What a Streptomyces Cyclase Surface Asks of a Nanobody

The most distinctive residue of this binding site is a phenylalanine, set on a strand between a tryptophan and a proline. The protein that carries it is the target, a Streptomyces pyran ring cyclase or possible exporter, related to ActVI-3. The binder is a nanobody. Structures and binding outcomes here are all computed, not measured: plausible, but still only predictions.

Target sequence: MKKKSAAGIAAALSISAATAMLSVASPANATGPGTSTSSTVGYVCQSRYDGAWFPINGYSRGFTTTAPAQVGKGVAFNVSFDPAPILAVGDYNKELTDIEVAYKVSPEARVLGYKLVGGSNLGTARFHVERRGAEFVVTSPDTLPGGVEFDLPTLVVVRAPSTAGTVTTAPGGSSFENRSFGWNRLHPANNQWDPFQCYANPATPVVFSTTNVA
Starting nanobody: QVQLVESGGGLVQAGGSLRLSCAASGRTSSFDYMGWFRQAPGKERESVAAISRKDGSTHYADSVKGRFTISRDNSKNTVYLQMNSLKPEDTAVYYCAAYRVVNGGEVRFDVYWGQGTQVTVSS

Structure prediction before any mutation:
């Protein structure tokens, strides 16, 4: 029962907002710690090389997702998605661009906001979030060198549930035209930019998180 | 360091069958997949079928599903493409390929190609 007037007061009382960082801050911070879940997403992929598309089955990536297991109705909460580090082997990846990772959130809670946090070894590349319907695509048009292990930024989404039920998250993407994961790479051997494209395998669906709204 | 030798191409009437073979020699542990690609005049080379060394799983282009079967003889490092119910649009040069997937799903530079074998399906 954190009075809603307090939240409005944080804005109106920005003079004392610092007082607690109180924050009114994120209501998700008031719900207690989230539960972290490790998931492996299996993909259907293809890689362009030497004038042909090479089918690649069995490719997968790991994700750590943090979300509360349960929240009260009307209580906003955070979901964070932290993809595992990536090493694009330098002998085959001189540079990368157009890196993308897609996430999907279920409609049972509104999206109040989202942001990217963290990341490492990204050089000067700047990552952004693009909305694709209910999906969030973490992406950058900037170039990264291959051969260095990098961590993509974590996506944090703030959810506001209004009804009892279940709020879930999952990988985004559904096809090579609406991708779950991929990039363009400059191959050192032929000096050509070619795409690597993946979508989450519908035969092995993954749920990143489940939050029950009481 | 991997050589691929293809055989079995030729001329066949529509509705007929052919069996292609591709024998690999050399460092056969250096690839994860073997597959068949084809290229018709004026078209891009396209994947037809592939088989994984790890678990034997297969992939087929939609245009050949139900008609073509890829298989492997582990003892001979050989893959086969059984092509049934052939159509004139299957006319192409068929290439065997061996390739490895590395970190990030990238195909190695040293994709090994066979020399190609012509398949012609007369109407």
């Amino acid at each position: 029962m954190k009075k809603k007037s307090a939240a409005g007061i944080a804005a109106a009382l920005s003079i004392s907002a610092a007082t607690a960082m109180l924050s009114v801050a994120s209501p998700a911070n008031a719900t207690g710690p989230g539960t972290s879940t490790s998931s492996t997403v299996g993909y259907v992929c293809q890689s362009r090389y030497d004038g042909a598309w090479f089918p690649i089955n069995g490719y997968s990536r790991g994700f750590t997702t943090t979300a509360p297991a349960q929240v009260g109705k009307g209580v906003a909460f955070n979901v964070s998605f932290d993809p595992a580090p990536i090493l694009a082997v330098g002998d085959y990846n001189k540079e990368l661009t157009d890196i993308e990772v897609a996430y999907k959130v279920s409609p049972e809670a509104r999206v109040l906001g989202y942001k990217l946090v963290g990341g490492s070894n990204l050089g000067t590349a700047r990552f952004h979030v693009e909305r694709r319907g209910a999906e969030f695509v973490v992406t950058s048009p900037d170039t990264l060198p291959g051969g260095v292990e990098f961590d993509l930024p974590t996506l944090v989404v703030v959810r506001a549930p209004s009804t009892a039920g279940t709020v879930t998250t999952a990988p985004g993407g559904s096809s090579f035209e609406n991708r779950s994961f991929g990039w363009n790479r400059l191959h050192p051997a032929n000096n050509q930019w070619d795409p690597f494209q993946c979508y989450a395998n519908p035969a092995t669906p993954v749920v990143f998180s489940t939050t029950n709204v009481a | 360091q991997v050589q691929l030798v293809e055989s079995g191409g030729g001329l066949v009437q529509a509705g007929g069958s052919l069996r292609l073979s591709c024998a690999a020699s050399g460092r056969t542990s250096s690839f994860d997949y073997m597959g068949w690609f084809r290229q018709a005049p004026g078209k891009e080379r396209e994947s037809v079928a592939a088989i994984s060394r790890k678990d034997g799983s297969t992939h087929y282009a939609d245009s050949v599903k139900g008609r073509f079967t890829i298989s492997r003889d582990n003892s001979k490092n050989t893959v086969y493409l059984q092509m049934n119910s052939l159509k004139p649009e299957d006319t192409a040069v068929y290439y065997c390929a061996a390739y490895r997937v590395v970190n990030g799903g990238e195909v190695r530079f040293d994709v090994y190609w066979g020399q190609g074998t012509q398949v012609t399906v007369s109407s």

Numbering simply runs along each chain, without an antibody scheme. The phenylalanine is target Phe54. In the starting model, the nanobody's Phe37, Tyr99, Val107, Val111 and Trp113 all rest against it. Most of the interface belongs to the third binding loop, CDR3, while framework Glu44 forms a salt bridge with target Arg48. Each mutant below is made from the working design, meaning the best so far.

Suppose there is budget only for variants that improve binding: does F109W qualify? Phe109, in CDR3, lies against target His187 and Ala189, and its backbone hydrogen-bonds to Tyr49. It doesn't qualify; predicted binding drops sharply, and the working design stays. The model no longer places the binder reliably, so there are no new contacts to read. Tryptophan's extra bulk may be more than this spot can take.

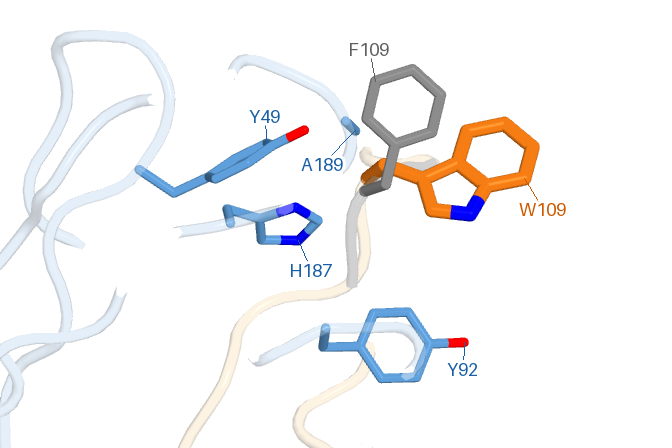
Close-up of F109W, with the old side chain in gray, the new one in orange and target residues Tyr49, Tyr92, His187 and Ala189 in blue. Dashes in these pictures mark polar contacts in a single prediction; the description keeps to bonds found in a majority of the models.

Is the V101L + G104N mutant worse at binding the target than the working design? Both sites are in CDR3. Val101 sits against target Ile56, and Gly104 only grazes Tyr59, Leu87, Trp183 and Phe196. Yes, it is predicted to be much worse, and neither substitution is kept. Again the model gives no dependable placement. Both substitutions add bulk, which may be the trouble, but the pair cannot be separated.

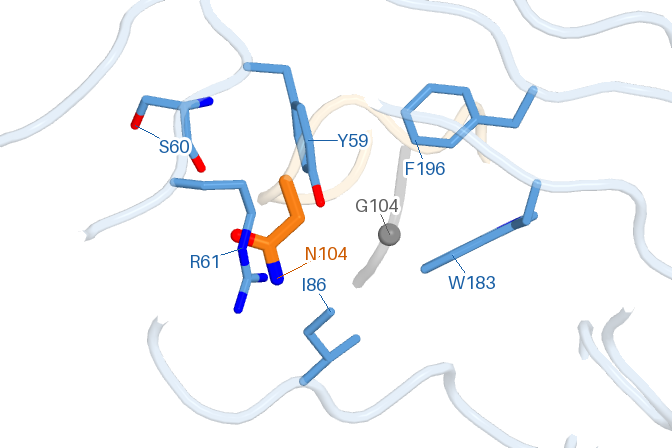
Close-up of G104N, laid onto the earlier design's pose, with target residues Tyr59, Ser60, Arg61, Ile86, Trp183 and Phe196.

What is the expected binding outcome of G105R + D110E relative to the working design? Gly105 merely brushes target Ser47, Ile56, Tyr59 and Phe196, and Asp110 has no lasting contact. Binding is likely improved, so both substitutions carry forward. Arg105 now forms a salt bridge with target Glu149 and pairs backbone to backbone with Leu87, while Glu110 hydrogen-bonds to Tyr92. The binder also shifts, and Glu106 trades its contacts with Asn93 and Trp183 for one with Leu87. Opposite charges meeting at Glu149 may help, though the gain belongs to the pair.

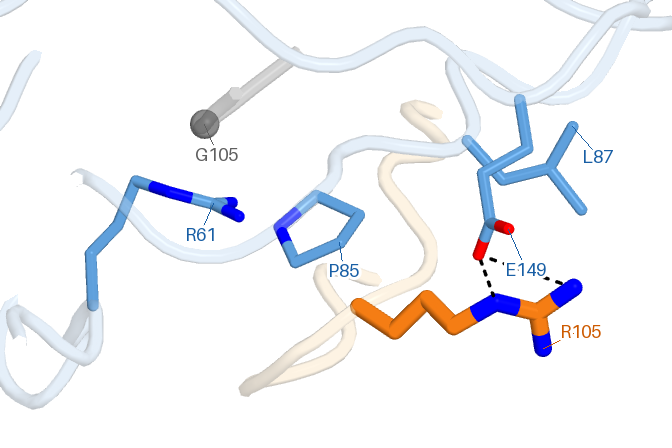
Close-up of G105R, with the old binder laid onto the new pose and target residues Arg61, Pro85, Leu87 and Glu149.

What is N103T likely to do to binding? In the shifted pose, the Asn103 side chain hydrogen-bonds to the backbone of target Gly58 and Ser60. The substitution is likely to enhance binding, and Thr103 joins the working design. Yet Thr103 itself makes no steady contact. The gains lie nearby: Val107 reaches Tyr59, Arg108 hydrogen-bonds to Tyr92, and Phe109 meets Arg185. Perhaps the smaller threonine lets its neighbors settle better, but the contacts do not prove it.

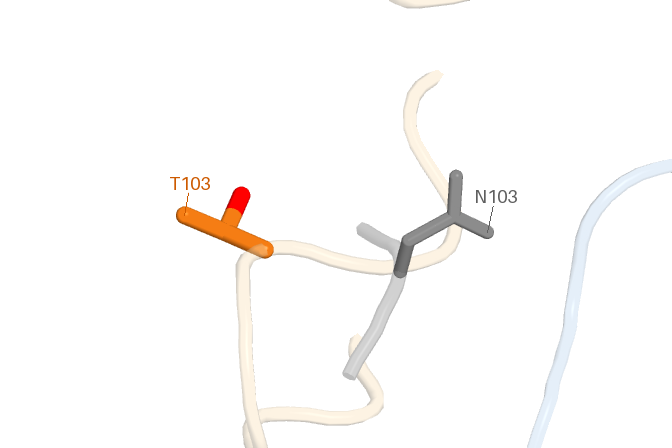
Close-up of N103T, with the old binder laid onto the new pose; no target residue is close enough to be drawn.

With Y99W + E106R, does the binder become less sticky toward the target? Tyr99 lies on target Phe54, and its side chain hydrogen-bonds to the backbone of Pro55. Glu106 rests on Leu87 and Val89. Yes, much less sticky, by prediction, and the working design is unchanged. Trp99 keeps both of tyrosine's contacts and adds packing on Pro55, while Arg106 holds only Leu87. Nearby, Arg108 loses its bond to Tyr92 and Phe109 its contact with Arg185. These modest losses do not fully explain so large a fall.

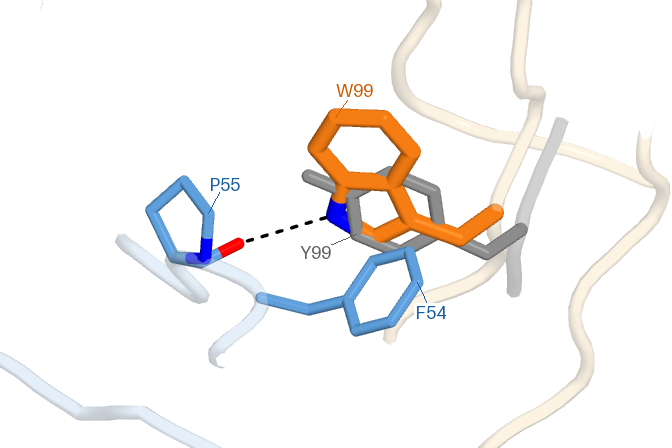
Close-up of Y99W, with target residues Phe54 and Pro55.

Is binding lost with V107I? Val107 touches target Tyr59 and Trp183, and its backbone bonds with Leu87, Val89 and Asn93. No, binding is predicted to be preserved, but with no gain the working design keeps valine. Ile107 retains every backbone bond and swaps Tyr59 for Ile86 and Phe196. The two side chains are both branched and greasy, which probably explains the tie.

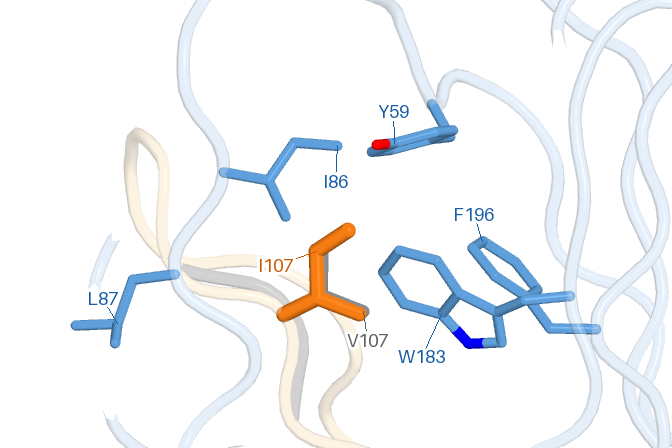
Close-up of V107I, with target residues Tyr59, Ile86, Leu87, Trp183 and Phe196.

If only improvements are worth paying for, does E106R + R108G + V111P qualify? Glu106 covers target Leu87 and Val89. Arg108 lies on Val89 and Tyr92, with hydrogen bonds to Tyr92 and Asn93. Val111 sits against Tyr49 and Phe54. It qualifies; predicted binding goes up, and all three substitutions carry forward. Arg106 and Pro111 keep the old contacts, and Gly108 just skims Tyr92 and Asn93. Arg100 now packs against and hydrogen-bonds to Tyr92, perhaps because Arg108 has vacated it. No single substitution can claim the gain, but E106R is evidently tolerable here, which casts more suspicion on Trp99 in the earlier pair.

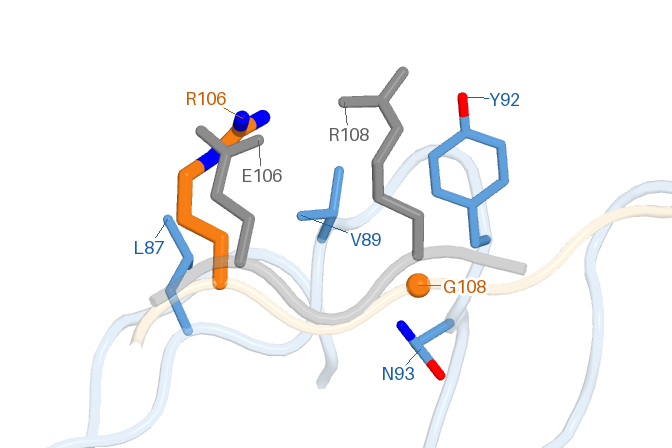
Close-up of R108G and E106R, with target residues Leu87, Val89, Tyr92 and Asn93.

Is the Y33F + R106S + F109L mutant a worse binder than the working design? In CDR1, Tyr33 uses its side chain to hydrogen-bond to the backbone of target Asn57. Arg106 covers Leu87 and Val89. Phe109 now nestles among target Ser47, Tyr49, Phe54 and Ile56, with a backbone bond to His187. Yes, it is predicted to be far worse, and nothing is kept. Phe33 lacks the hydroxyl and makes no steady contact. Ser106 hydrogen-bonds to the backbone of Leu87 and Val89, but the smaller Leu109 loses Tyr49 and Ile56. Tyr99 also loses its bond to Pro55. The damage is shared, so no one substitution takes the blame.

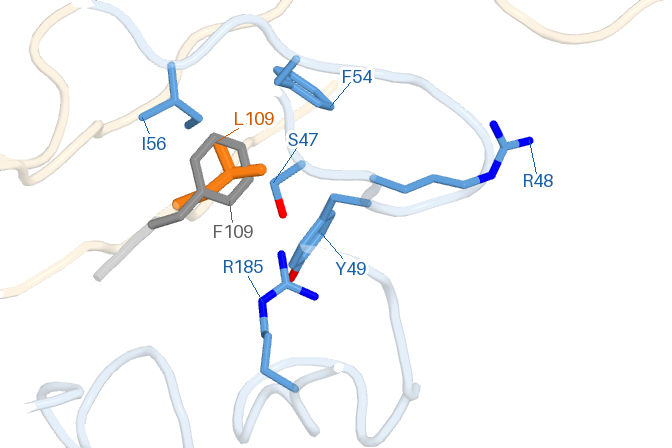
Close-up of F109L, with target residues Ser47, Arg48, Tyr49, Phe54, Ile56 and Arg185.

How should V101Y be expected to bind, relative to the working design? Val101 still rests on target Ile56. Binding is likely impaired, and valine stays. Tyr101 actually gains local contacts, touching Ile56 and Asn57 and hydrogen-bonding to the backbone of Asn57. But Arg100 and Val102 both let go of Tyr92. The larger side chain probably disturbs its neighbors, costing more than it brings.

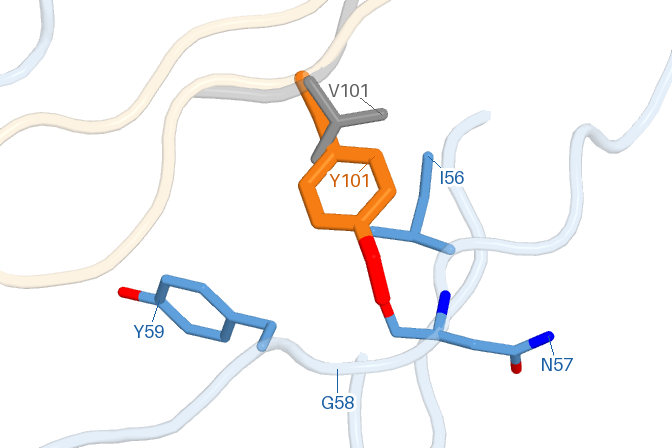
Close-up of V101Y, with target residues Ile56, Asn57, Gly58 and Tyr59.

What is T103Y + G104R + R106S likely to do to binding? Thr103 now touches target Tyr59, Gly104 skims Tyr59, Ser60 and Arg61, and Arg106 covers Leu87 and Val89. The mutant is likely to diminish binding, so the working design stands. Tyr103 adds Gly58, but Arg104 finds no steady partner and the shorter Ser106 gives up Val89. Farther off, Val102 loses Tyr92 and Trp113 loses its hydrogen bond to Asp50. Serine's short reach may contribute, though the three substitutions act together.

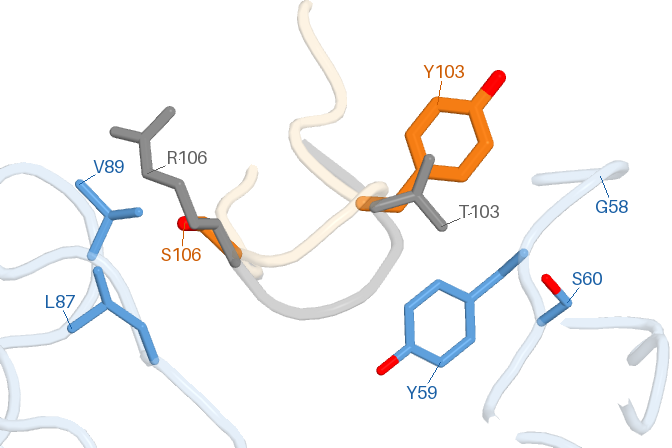
Close-up of T103Y and R106S, with target residues Gly58, Tyr59, Ser60, Leu87 and Val89.

Does R100W make the binder less sticky toward the target? Arg100 both packs against and hydrogen-bonds to target Tyr92. Yes, less sticky, the model predicts, and arginine remains. Trp100 still lies on Tyr92, but the hydrogen bond is gone. Tyr33 gains Ile56, while Val102 loses Tyr92 and Trp113 loses Asp50. It seems that aromatic contact alone does not replace arginine's mix of packing and polar bonding.

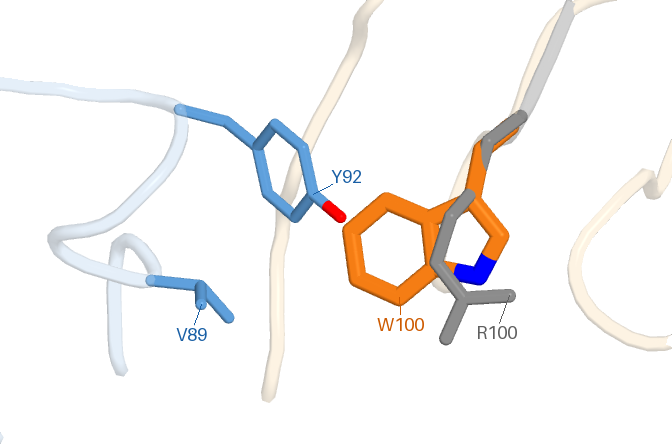
Close-up of R100W, with target residues Val89 and Tyr92.

Is binding lost with V101I + F109Q? Val101 touches target Ile56, and Phe109 fills the space among Ser47, Tyr49, Phe54 and Ile56. Yes, binding is predicted to decline steeply, and neither substitution is kept. The binder has no trustworthy placement in the model. Glutamine puts a polar group where a greasy ring sat, a likely problem, though V101I may add to it.

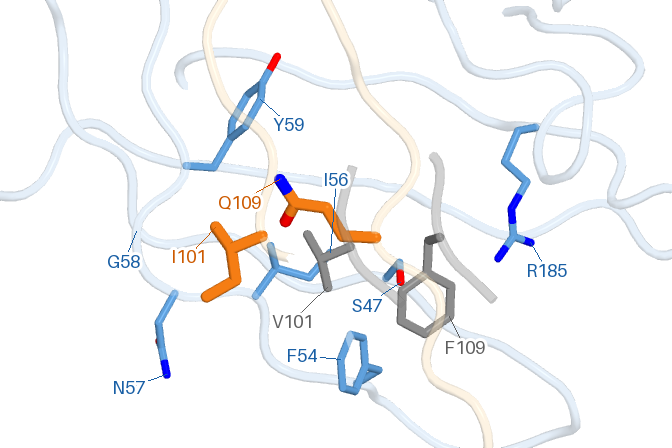
Close-up of F109Q and V101I, with target residues Ser47, Phe54, Ile56, Asn57, Gly58, Tyr59 and Arg185.

Does A50F + A97V + G104K earn a place in a budget reserved for better binders? Ala50, in CDR2, grazes target Pro55; Ala97 grazes Phe54; Gly104 skims Tyr59, Ser60 and Arg61. It doesn't; predicted binding goes down, and the working design is unchanged. Phe50 packs against Pro55 and Asn57, Val97 against Phe54, and the Lys104 backbone bonds to Arg61. Against these gains, Val102 loses Tyr92 and Trp113 loses Asp50. The contacts do not settle why the losses should win, but extra contact is clearly no guarantee.

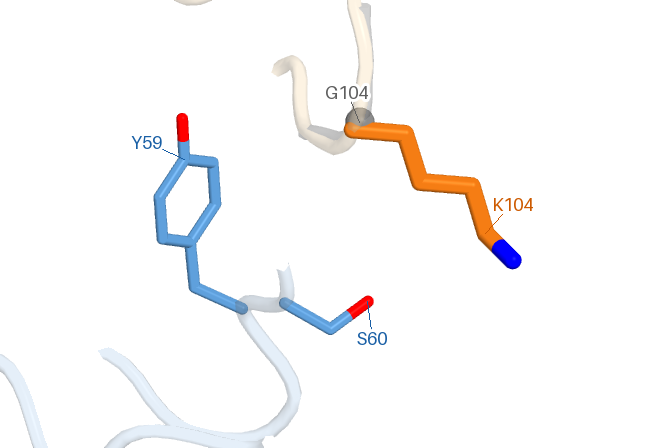
Close-up of G104K, with target residues Tyr59 and Ser60.

Is the P111K mutant worse than the working design at binding the target? Pro111 sits against target Tyr49 and Phe54. Yes, it is predicted to be much worse, and proline stays. No reliable pose remains to inspect. A long, charged side chain is probably a poor replacement for a compact, greasy one beside these aromatic rings.

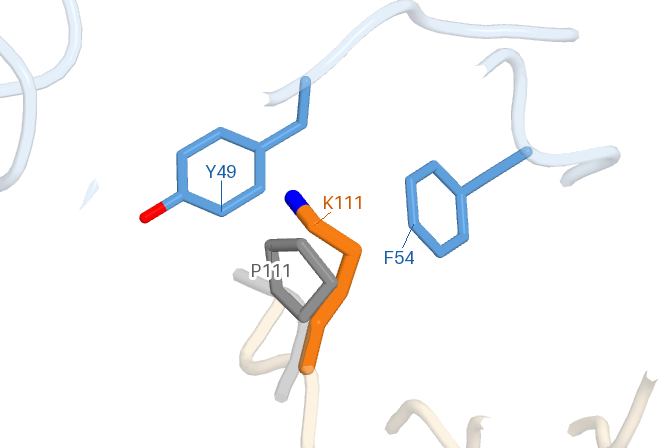
Close-up of P111K, with target residues Tyr49 and Phe54.

What binding outcome should be expected of T103K + F109Y, set against the working design? Thr103 touches target Tyr59, and Phe109 keeps its place among Ser47, Tyr49, Phe54 and Ile56. Binding is likely to be severely impaired, and both substitutions are dropped. The model cannot place this binder with confidence either. Tyrosine adds only a hydroxyl to phenylalanine, but that polar group may be unwelcome here; the new lysine charge could matter too.

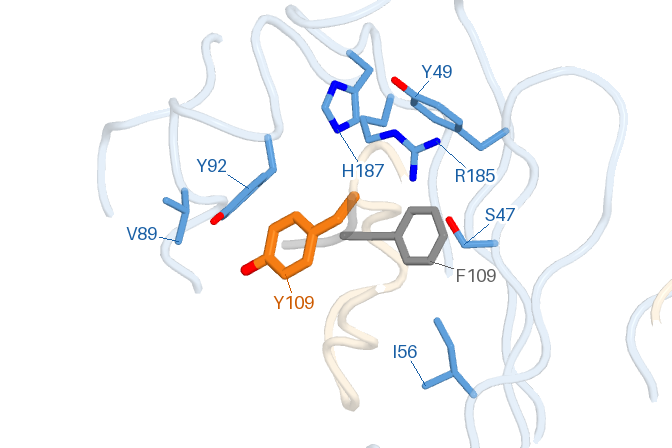
Close-up of F109Y, laid onto the earlier design's pose, with target residues Ser47, Tyr49, Ile56, Val89, Tyr92, Arg185 and His187.

What is R105H likely to do to binding? Arg105 holds its salt bridge to target Glu149 and its backbone pairing with Leu87. Likely nothing: predicted binding is about the same, and the working design keeps arginine. His105 retains the backbone pairing and packs against Pro85, Leu87 and Glu149. That packing may make up for the lost salt bridge, which therefore looks useful but not essential.

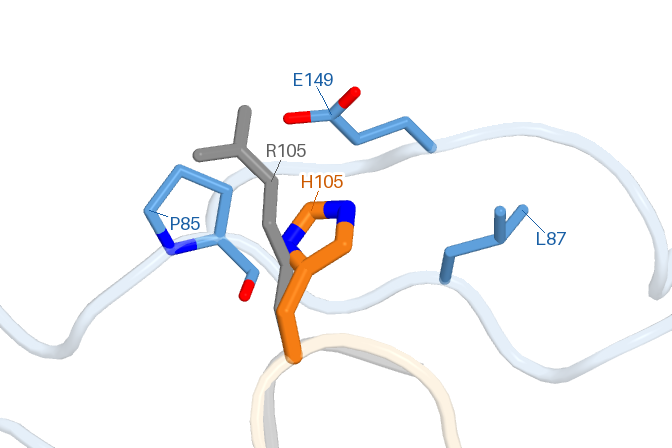
Close-up of R105H, with target residues Pro85, Leu87 and Glu149.

With R106P + F109H, is the binder less sticky toward the target? Arg106 covers target Leu87 and Val89, and Phe109 occupies its greasy niche, its backbone bonded to His187. Yes, far less sticky, by prediction, and neither substitution is adopted. The pose is again too uncertain to read. Histidine is more polar than phenylalanine, and proline cannot offer arginine's long side chain; either could be at fault.

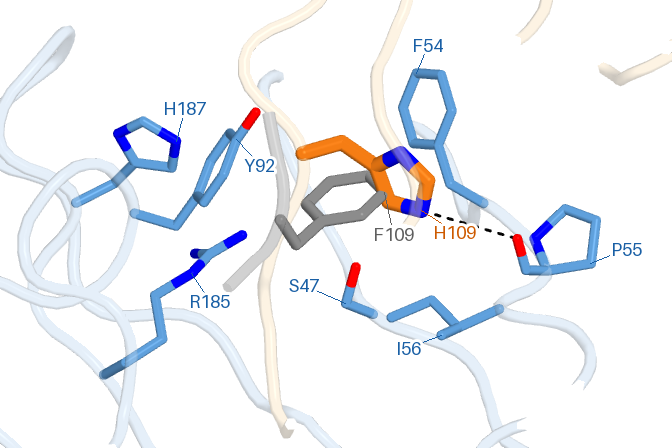
Close-up of F109H, with target residues Ser47, Phe54, Pro55, Ile56, Tyr92, Arg185 and His187.

The overall best is therefore the E106R + R108G + V111P mutant, which also carries G105R, D110E and N103T. It is predicted to bind far better than the starting nanobody.

Final nanobody: QVQLVESGGGLVQAGGSLRLSCAASGRTSSFDYMGWFRQAPGKERESVAAISRKDGSTHYADSVKGRFTISRDNSKNTVYLQMNSLKPEDTAVYYCAAYRVVTGRRVGFEPYWGQGTQVTVSS

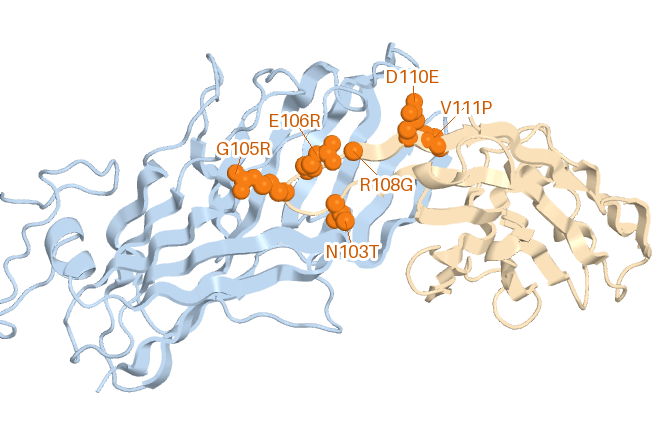
The whole final complex, with the target in pale blue, the binder in pale orange and the side chains that differ from the start as orange spheres.

What does this target want from a binder? Around Phe54, the predictions favor snug, greasy side chains. Position 109 wants phenylalanine: every replacement tried there falls far, though only tryptophan was tested alone. Position 111 accepts valine or proline but not lysine, and 107 accepts valine or isoleucine. Position 101 favors valine; tyrosine is worse by itself, and leucine and isoleucine appear only in losing combinations.

Around Tyr92, the predictions favor arginine at 100, for packing plus a hydrogen bond. Near Glu149, position 105 suits arginine or histidine. At 103, threonine beats asparagine, while tyrosine and lysine appear only in losing groups. Gly104 is best left alone, since each larger residue there came with a loss, though never by itself. Arginine at 106 is workable; serine and proline are doubtful. Tyr33 and Tyr99, which bond to the target's backbone, also look worth keeping, on less certain evidence. Above all, avoid bulk or charge in the greasy niche, and do not buy a new contact at the expense of the grip on Tyr92.